Nanobody replacements against a bacterial mannose-6-phosphate isomerase domain protein

The target was a bacterial protein annotated as containing a mannose-6-phosphate isomerase type II C-terminal domain, and the sequence used may represent just one domain. The site lay mostly on beta strands, with a few loop residues, and mixed hydrophobic side chains with polar and charged ones. All structures and effects on binding were computed, not measured, and may be mistaken.

Target sequence: MYHFTEERPWGGFENLLEADTHKVKRLVVKPGQRLSYQLHRKRQEHWFIVSGNGIATIDDKEISIQQGDTLDVAIEQKHRIANTGDEDLIFIEVQIGTYFGEDDIERLSDDYQRA

Starting nanobody: QVQLQESGGGLVQAGGSLRLSCAASGSVDSNFRRDWDRQAPGKQRELVATIGALGVTNYADSVKGRFTISRDNAKNTVYLQMNSLKPEDTAVYYCNARRIGLRNKIDEYWGQGTQVTVSS

The two are predicted to dock like this:
Amino acid sequence: MYHFTEERPWGGFENLLEADTHKVKRLVVKPGQRLSYQLHRKRQEHWFIVSGNGIATIDDKEISIQQGDTLDVAIEQKHRIANTGDEDLIFIEVQIGTYFGEDDIERLSDDYQRA
Amino acid sequence: QVQLQESGGGLVQAGGSLRLSCAASGSVDSNFRRDWDRQAPGKQRELVATIGALGVTNYADSVKGRFTISRDNAKNTVYLQMNSLKPEDTAVYYCNARRIGLRNKIDEYWGQGTQVTVSS
Repeated sequence: MYHFTEERPWGGFENLLEADTHKVKRLVVKPGQRLSYQLHRKRQEHWFIVSGNGIATIDDKEISIQQGDTLDVAIEQKHRIANTGDEDLIFIEVQIGTYFGEDDIERLSDDYQRA
Repeated sequence: QVQLQESGGGLVQAGGSLRLSCAASGSVDSNFRRDWDRQAPGKQRELVATIGALGVTNYADSVKGRFTISRDNAKNTVYLQMNSLKPEDTAVYYCNARRIGLRNKIDEYWGQGTQVTVSS
């Protein structure tokens, strides 16, 4: 059982650390679910895959990911993570930038019609 | 060892239809992009259709509206439905499976090919 700061249609996340210059989250993506294809204008993201497997889409390129993998997402870079496995996909996200509000998001497509 | 096996090719009259299948071994998981390519005699191999791990499809201009790629992950099989066939569709059709990981790791497999012949 995971502690979520916020639930999302695809799973949820917990805020682990929040500071002026960085923010750290643990995200849990349920099997078969995926985040929106999105970008952020004021932050970059660094992902560490803790468990599970799936597909990261970075600027329209699909990259297979698994436990132990790391990815970097630049400011304004299009990105999505999808859980194509049978277990929860869990990753740590470190955000670096000038603003970390959840409203800094531009959704390009979304399974849950939030775009 | 054969990782991809095409089937469904053959002789068909112009205007007809064929459905190609590409069954994959367990080494080719659902995170692979699956493609159909074709090669006519004396021509370069060309990409016909792609379907990504997340279901995004793309088609060559020459086949749009006539060909449909689909995948069935439970059967580890990809299909190419070819409608309104023309003599210029005559070629050996190859399936391909490709997975890109980190550090430019690429896993790629090709099938042996299946002949499609469209008579006028």

Residues were numbered sequentially along each chain, not by an antibody scheme. In the starting model, Asn31 of the nanobody's CDR1 loop and Ala53 and Leu54 of CDR2 gathered around the target's Ile55. CDR3 lay against the target's Ile63, Ser64, Asp69 and Leu71. Each mutant was made from, and compared with, the running best, initially this starting design.

1. The first mutant had phenylalanine in place of Leu54, valine in place of Ile100 and isoleucine in place of Leu102. Leu54 had packed on the target's Ile55 and Ala82, with a backbone hydrogen bond to its Glu62. Ile100 had bonded backbone to backbone with the target's Ser64, and Leu102 had rested on its Ile63, Asp69 and Leu71. The result was a predicted loss, and the mutant was dropped. It could not be placed reliably on the target. All three replacements stayed hydrophobic, so shape may have been the problem, though none could be singled out.

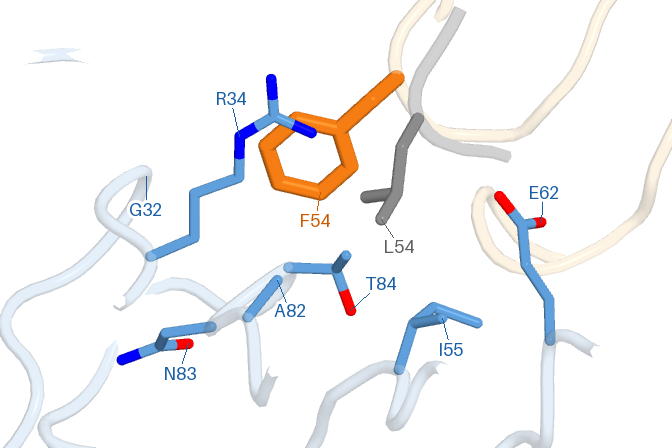
Phenylalanine in place of Leu54 near the target's Ile55, Glu62 and Ala82, with the old side chain gray, the new one orange and target residues blue. Dashes in these pictures mark polar contacts in a single prediction; the text counts only contacts that most of the models share.

2. Glutamate went in place of Arg98, alanine in place of Leu102 and asparagine in place of Glu108, all in CDR3. Only Leu102 had held steady contacts, with the target's Ile63, Asp69 and Leu71. A predicted gain made this the running best, and all three replacements were carried forward. Ala102 kept only the packing on the target's Asp69, while Glu98 and Asn108 made no lasting contact. Leucine's wider reach seemed dispensable, but the contacts did not explain the gain, and no single replacement could take the credit.

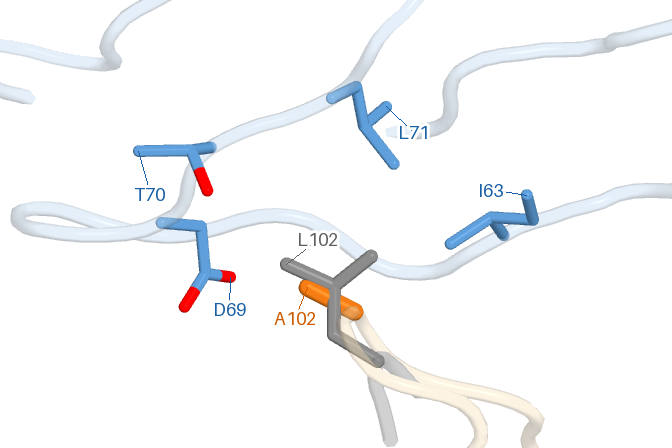
Alanine in place of Leu102, with the target's Ile63, Asp69, Thr70 and Leu71.

3. This mutant combined arginine in place of Asn31, asparagine in place of Gly52 and threonine in place of Arg99. Asn31 had packed on the target's Ile55 and hydrogen-bonded to its Thr84, Gly52 had grazed its Glu62, and Arg99 had leaned on its Ser64. The predicted loss was large, and no dependable binding orientation emerged. With all three CDRs altered, added bulk at 31 or 52 and shorter reach at 99 were all possible causes.

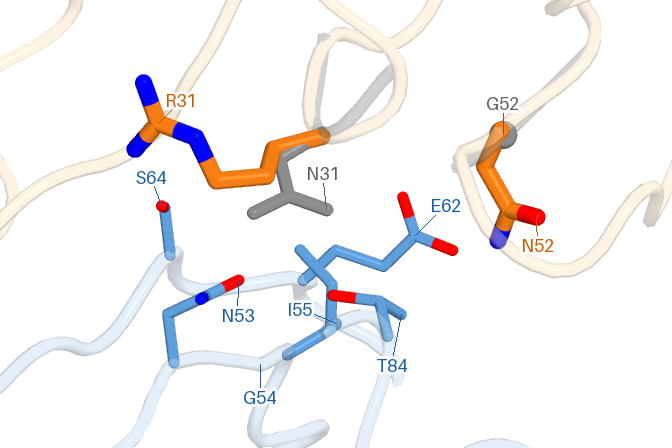
Arginine in place of Asn31 and asparagine in place of Gly52, laid onto the earlier design's pose near the target's Ile55, Glu62, Ser64 and Thr84.

4. Lysine was tried alone in place of Leu54, whose side chain had sat on the target's Ile55 and Ala82 while its backbone bonded to Glu62. It brought a large predicted loss, and the model no longer settled on a position for the nanobody. Leucine's branched hydrocarbon probably suited this nonpolar patch, whereas lysine would have brought a charge that is costly to shield from water.

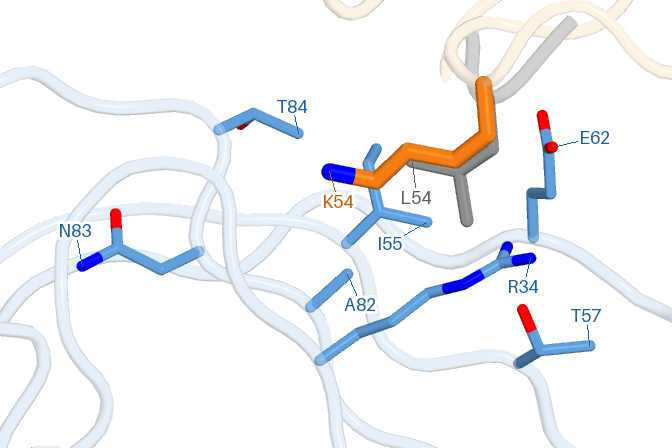
Lysine in place of Leu54, laid onto the earlier design's pose beside the target's Arg34, Ile55, Glu62 and Ala82.

5. Tyrosine went in place of Arg99, which had packed on the target's Ser64. This single replacement gave a large predicted loss and left the binding geometry uncertain. A flexible arginine can lay its chain along a surface with its polar tip in water, and a rigid ring perhaps could not follow that path.

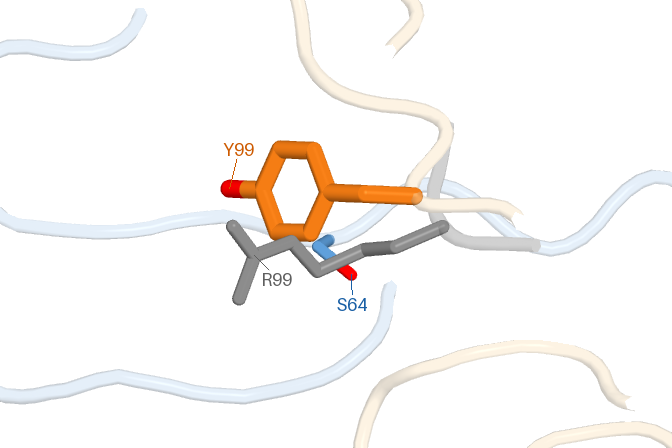
Tyrosine in place of Arg99, with the target's Ser64.

6. Alanine was put in place of Val56, a CDR2 residue with no persistent target contact. Predicted binding was essentially unchanged, and the running best kept valine. Ala56 also stayed clear of the target, so trimming the side chain apparently cost the interface nothing.

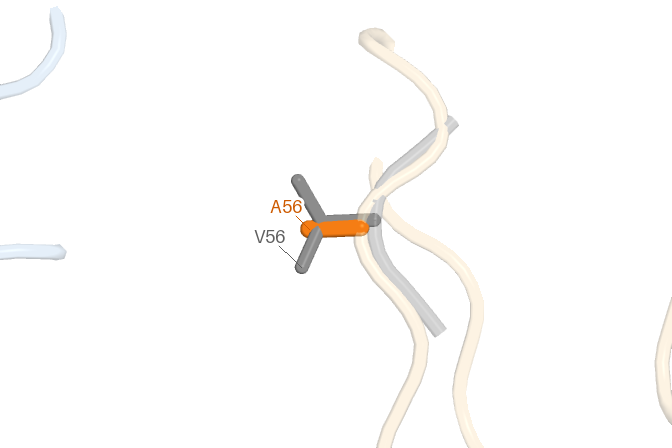
Alanine in place of Val56, with no target residue close enough to be drawn.

7. The next mutant carried lysine in place of Ala53, which had touched the target's Ile55 and formed a backbone hydrogen bond to its Glu62. A large predicted loss followed, with no trustworthy placement of the nanobody. The nearby glutamate might have seemed a partner for lysine, but the backbone bond held this position close to the target, probably leaving too little room for a long, charged side chain.

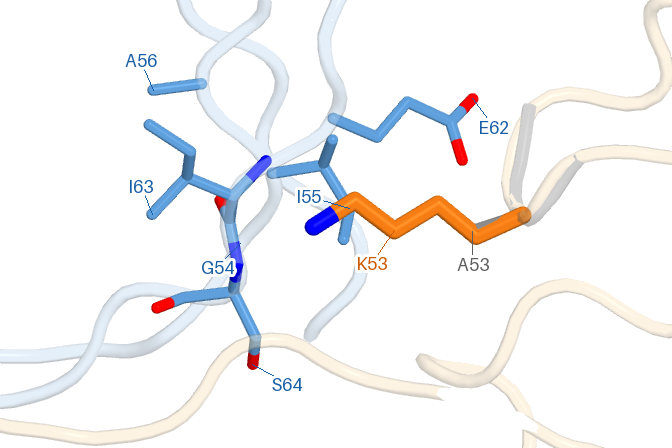
Lysine in place of Ala53, laid onto the earlier design's pose near the target's Ile55, Glu62 and Ser64.

8. Lysine in place of Asn31 came with arginine in place of Leu54 and proline in place of Gly101. Asn31 had contacted the target's Ile55 and Thr84, Leu54 its Ile55, Ala82 and Glu62, and Gly101 had only brushed its Ile63 and Ser64. Together they caused a large predicted loss, and the complex could not be modelled with confidence. A positive charge at 54 echoed mutant 4, but Lys31 or a proline stiffening CDR3 could also have contributed.

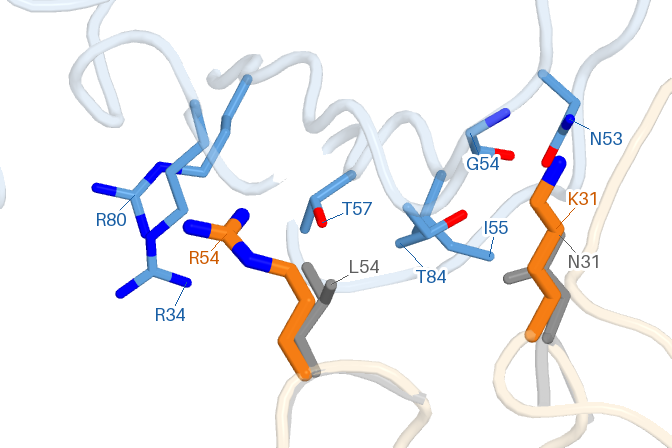
Arginine in place of Leu54 and lysine in place of Asn31, laid onto the earlier design's pose near the target's Arg34, Ile55, Arg80 and Thr84.

9. Leucine went in place of Asn31, glutamine in place of Leu54 and leucine in place of Ala102. Asn31 and Leu54 had shared the target's Ile55 and bonded to its Thr84 and Glu62 respectively, while Ala102 had packed on its Asp69. The mutant showed a large predicted loss and had no well-defined pose. Since the starting design had accommodated Leu102, a polar glutamine on the hydrophobic patch was a plausible cause, though it was not tested alone.

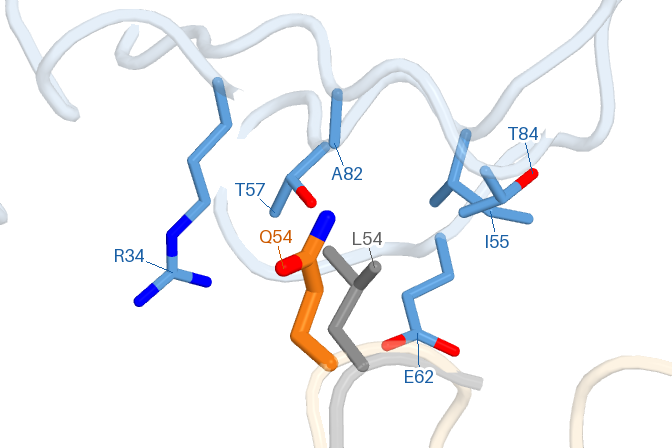
Glutamine in place of Leu54, laid onto the earlier design's pose beside the target's Arg34, Ile55, Glu62 and Ala82.

10. Aspartate was tried in place of Asn104, a CDR3 residue without a steady partner on the target. The prediction hardly moved, and the replacement was not kept. Although the target's Lys61 was in the vicinity, Asp104 formed no stable salt bridge, which probably left the new charge facing water.

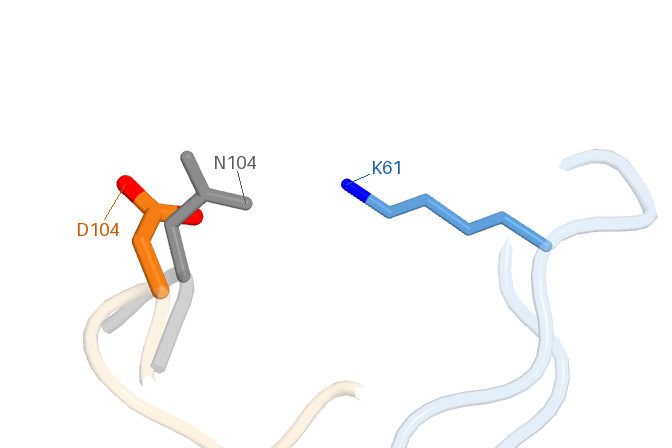
Aspartate in place of Asn104, with the target's Lys61.

11. Tyrosine went in place of Gly101, which had lain just within reach of the target's Ile63 and Ser64. This produced a predicted gain and became the running best. Tyr101 packed on the target's Ser64, which also gained a hydrogen bond from Arg99 and a backbone-to-backbone bond with Ala102. Arg103 now bonded to the backbone of the target's Gly68, while Ala53 lost its packing on the target's Ile55. The ring may have filled empty space and steadied a flexible loop, letting its neighbors engage the strand.

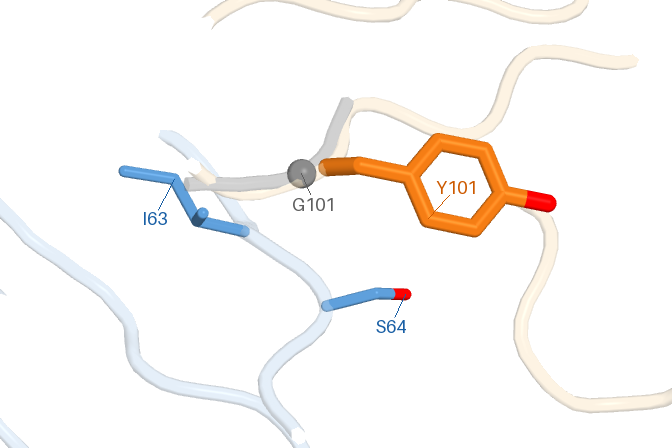
Tyrosine in place of Gly101, with the target's Ile63 and Ser64.

12. Serine was put in place of Ala53, whose remaining contact was its backbone hydrogen bond to the target's Glu62. The outcome was a predicted loss, so alanine stayed. Ser53 kept the backbone bond and even added a side-chain bond to the same glutamate, so the contacts alone did not account for the result. That bond may not have repaid the cost of stripping water from a hydroxyl beside the target's Ile55. As with lysine, something larger and more polar than alanine seemed a poor fit.

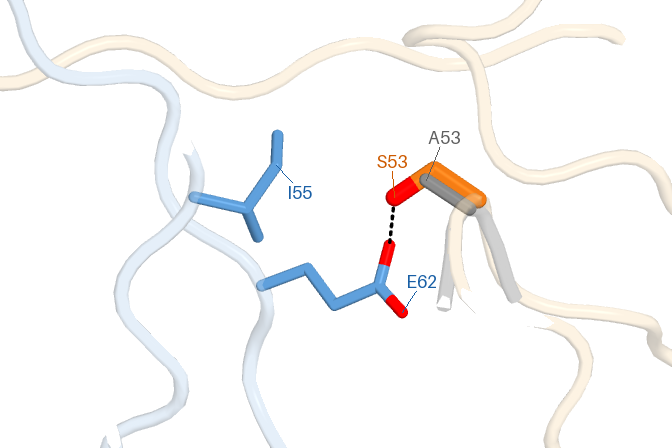
Serine in place of Ala53, with the target's Ile55 and Glu62.

13. Threonine went in place of Val56, which still had no regular contact with the target. There was neither a predicted gain nor a loss to speak of, and valine remained. Thr56 made no steady contact either. Along with mutant 6, this suggested a position outside the interface that tolerated modest changes of size or polarity.

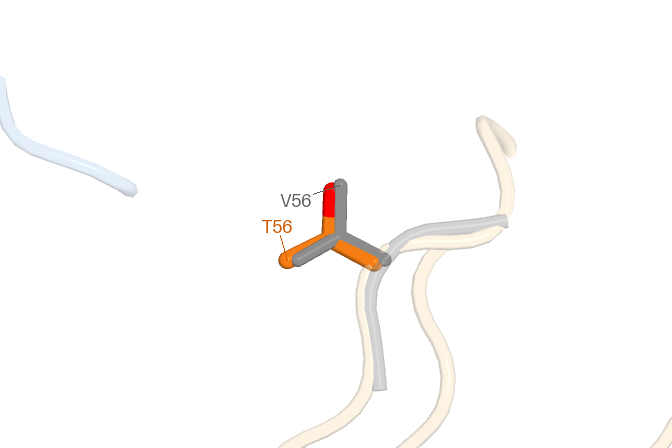
Threonine in place of Val56, with no target residue near enough to be shown.

14. This mutant had isoleucine in place of Asn31, arginine in place of Tyr101 and isoleucine in place of Arg103. Asn31 had engaged the target's Ile55 and Thr84, Tyr101 its Ser64, and Arg103 the backbone of its Gly68. The combination led to a large predicted loss. Only glancing contacts remained at these positions: Ile31 with the target's Ser64, Arg101 with its Ile63 and Ser64, and Ile103 with its Asp69. Isoleucine side chains cannot hydrogen-bond and the ring packing was gone, which probably mattered, but the blame could not be divided.

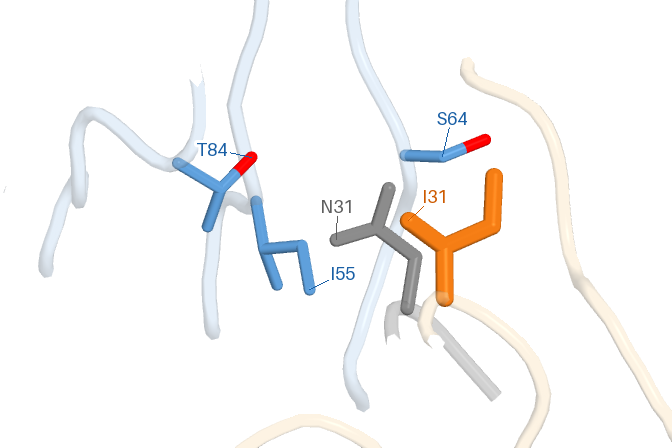
Isoleucine in place of Asn31, with the target's Ile55, Ser64 and Thr84.

15. Glycine was tried in place of Asn104, which had remained without a lasting target contact. A predicted gain resulted, and Gly104 joined the running best. It made no steady contact itself, so the interface offered no direct explanation. Glycine can adopt backbone angles that are difficult for asparagine or aspartate, and it may have eased the CDR3 turn.

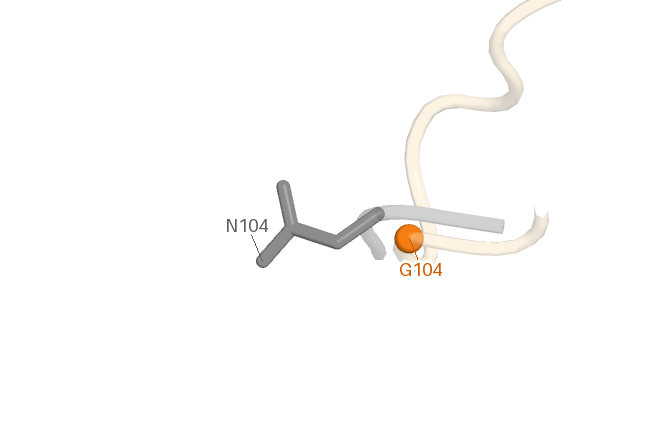
Glycine in place of Asn104, with no target residue close enough to be drawn.

16. Leucine went in alone in place of Asn31, which had packed on the target's Ile55 and hydrogen-bonded to its Thr84. Predicted binding stayed about level, and asparagine was retained. Leu31 gave up both interactions and packed on the target's Thr84 instead, apparently an even trade for a side chain of similar size. This made Leu31 a less likely cause of the loss in mutant 9, although the background differed.

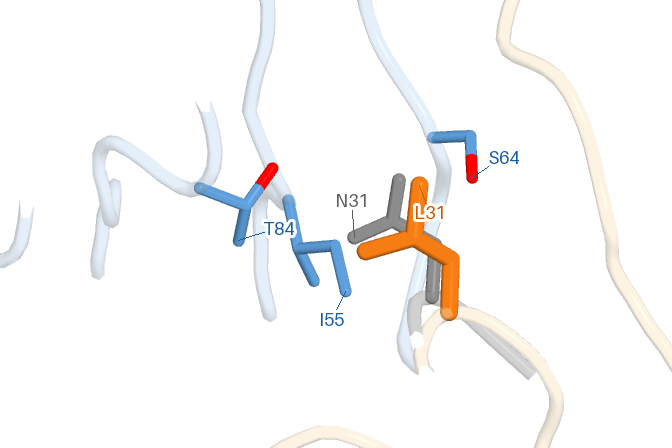
Leucine in place of Asn31, with the target's Ile55, Ser64 and Thr84.

17. Isoleucine was put in place of Tyr101, whose ring had packed on the target's Ser64. The predicted loss was large, and tyrosine stayed. Ile101 only skimmed the target's Ile63 and Ser64, Arg99 lost its hydrogen bond to that serine, and Ala53 returned to the target's Ile55, partly undoing the rearrangement of mutant 11. Hydrophobic bulk alone seemed insufficient: a flat ring probably lay against the strand better than a side chain branching next to the backbone.

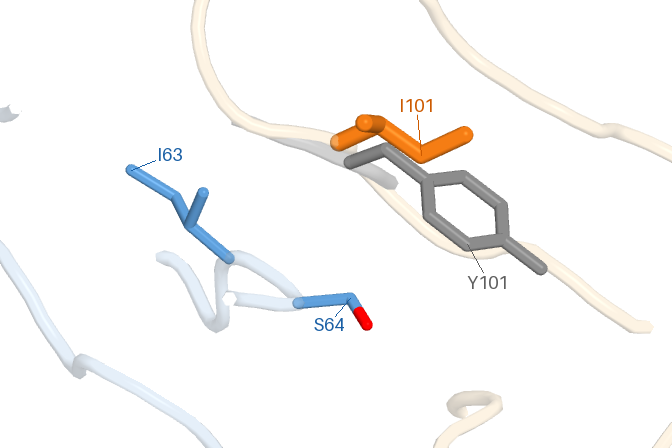
Isoleucine in place of Tyr101, with the target's Ile63 and Ser64.

The overall best was mutant 15, which differed from the start by Glu98, Tyr101, Ala102, Gly104 and Asn108. It represented a large predicted gain over the starting design, with an interface modelled at moderate confidence.

Final nanobody: QVQLQESGGGLVQAGGSLRLSCAASGSVDSNFRRDWDRQAPGKQRELVATIGALGVTNYADSVKGRFTISRDNAKNTVYLQMNSLKPEDTAVYYCNAERIYARGKIDNYWGQGTQVTVSS

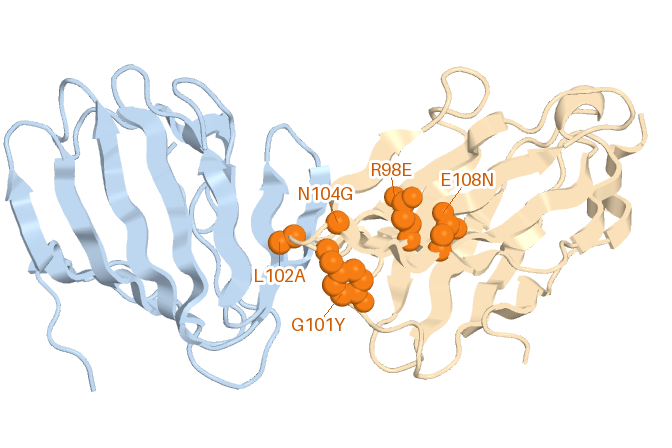
The whole final complex, with the target pale blue, the binder pale orange and the side chains that differ from the start as orange spheres.

Against this target, the predictions favored a binder that covered the patch around Ile55 and paired with the strand at Ser64. On the patch, they favored leucine at binder position 54, packing on the target's Ile55 and Ala82 with backbone bonds to its Arg34 and Glu62, and a small, nonpolar alanine at 53, also bonded through its backbone to Glu62. Position 31 accepted asparagine or leucine against the target's Thr84.

Along the strand, the favored design had arginine at 99 and tyrosine at 101, both on the target's Ser64, while Ile100 and Ala102 bonded to that serine's backbone. Ile100 also packed on the target's Lys61, and its Asp69 received packing from Ala102 and a salt bridge from Arg103, although binder positions 100, 102 and 103 were never varied alone. Away from direct contact, glycine was preferred at 104, and 56 tolerated alanine or threonine.

The predictions argued against lysine or serine at 53, lysine at 54, tyrosine at 99 and isoleucine at 101. Every mutant that gave up Leu54 showed a predicted loss, though only lysine was tested singly. Overall, they favored close-fitting side chains that preserved the backbone hydrogen bonds, with no added charge on the hydrophobic patch.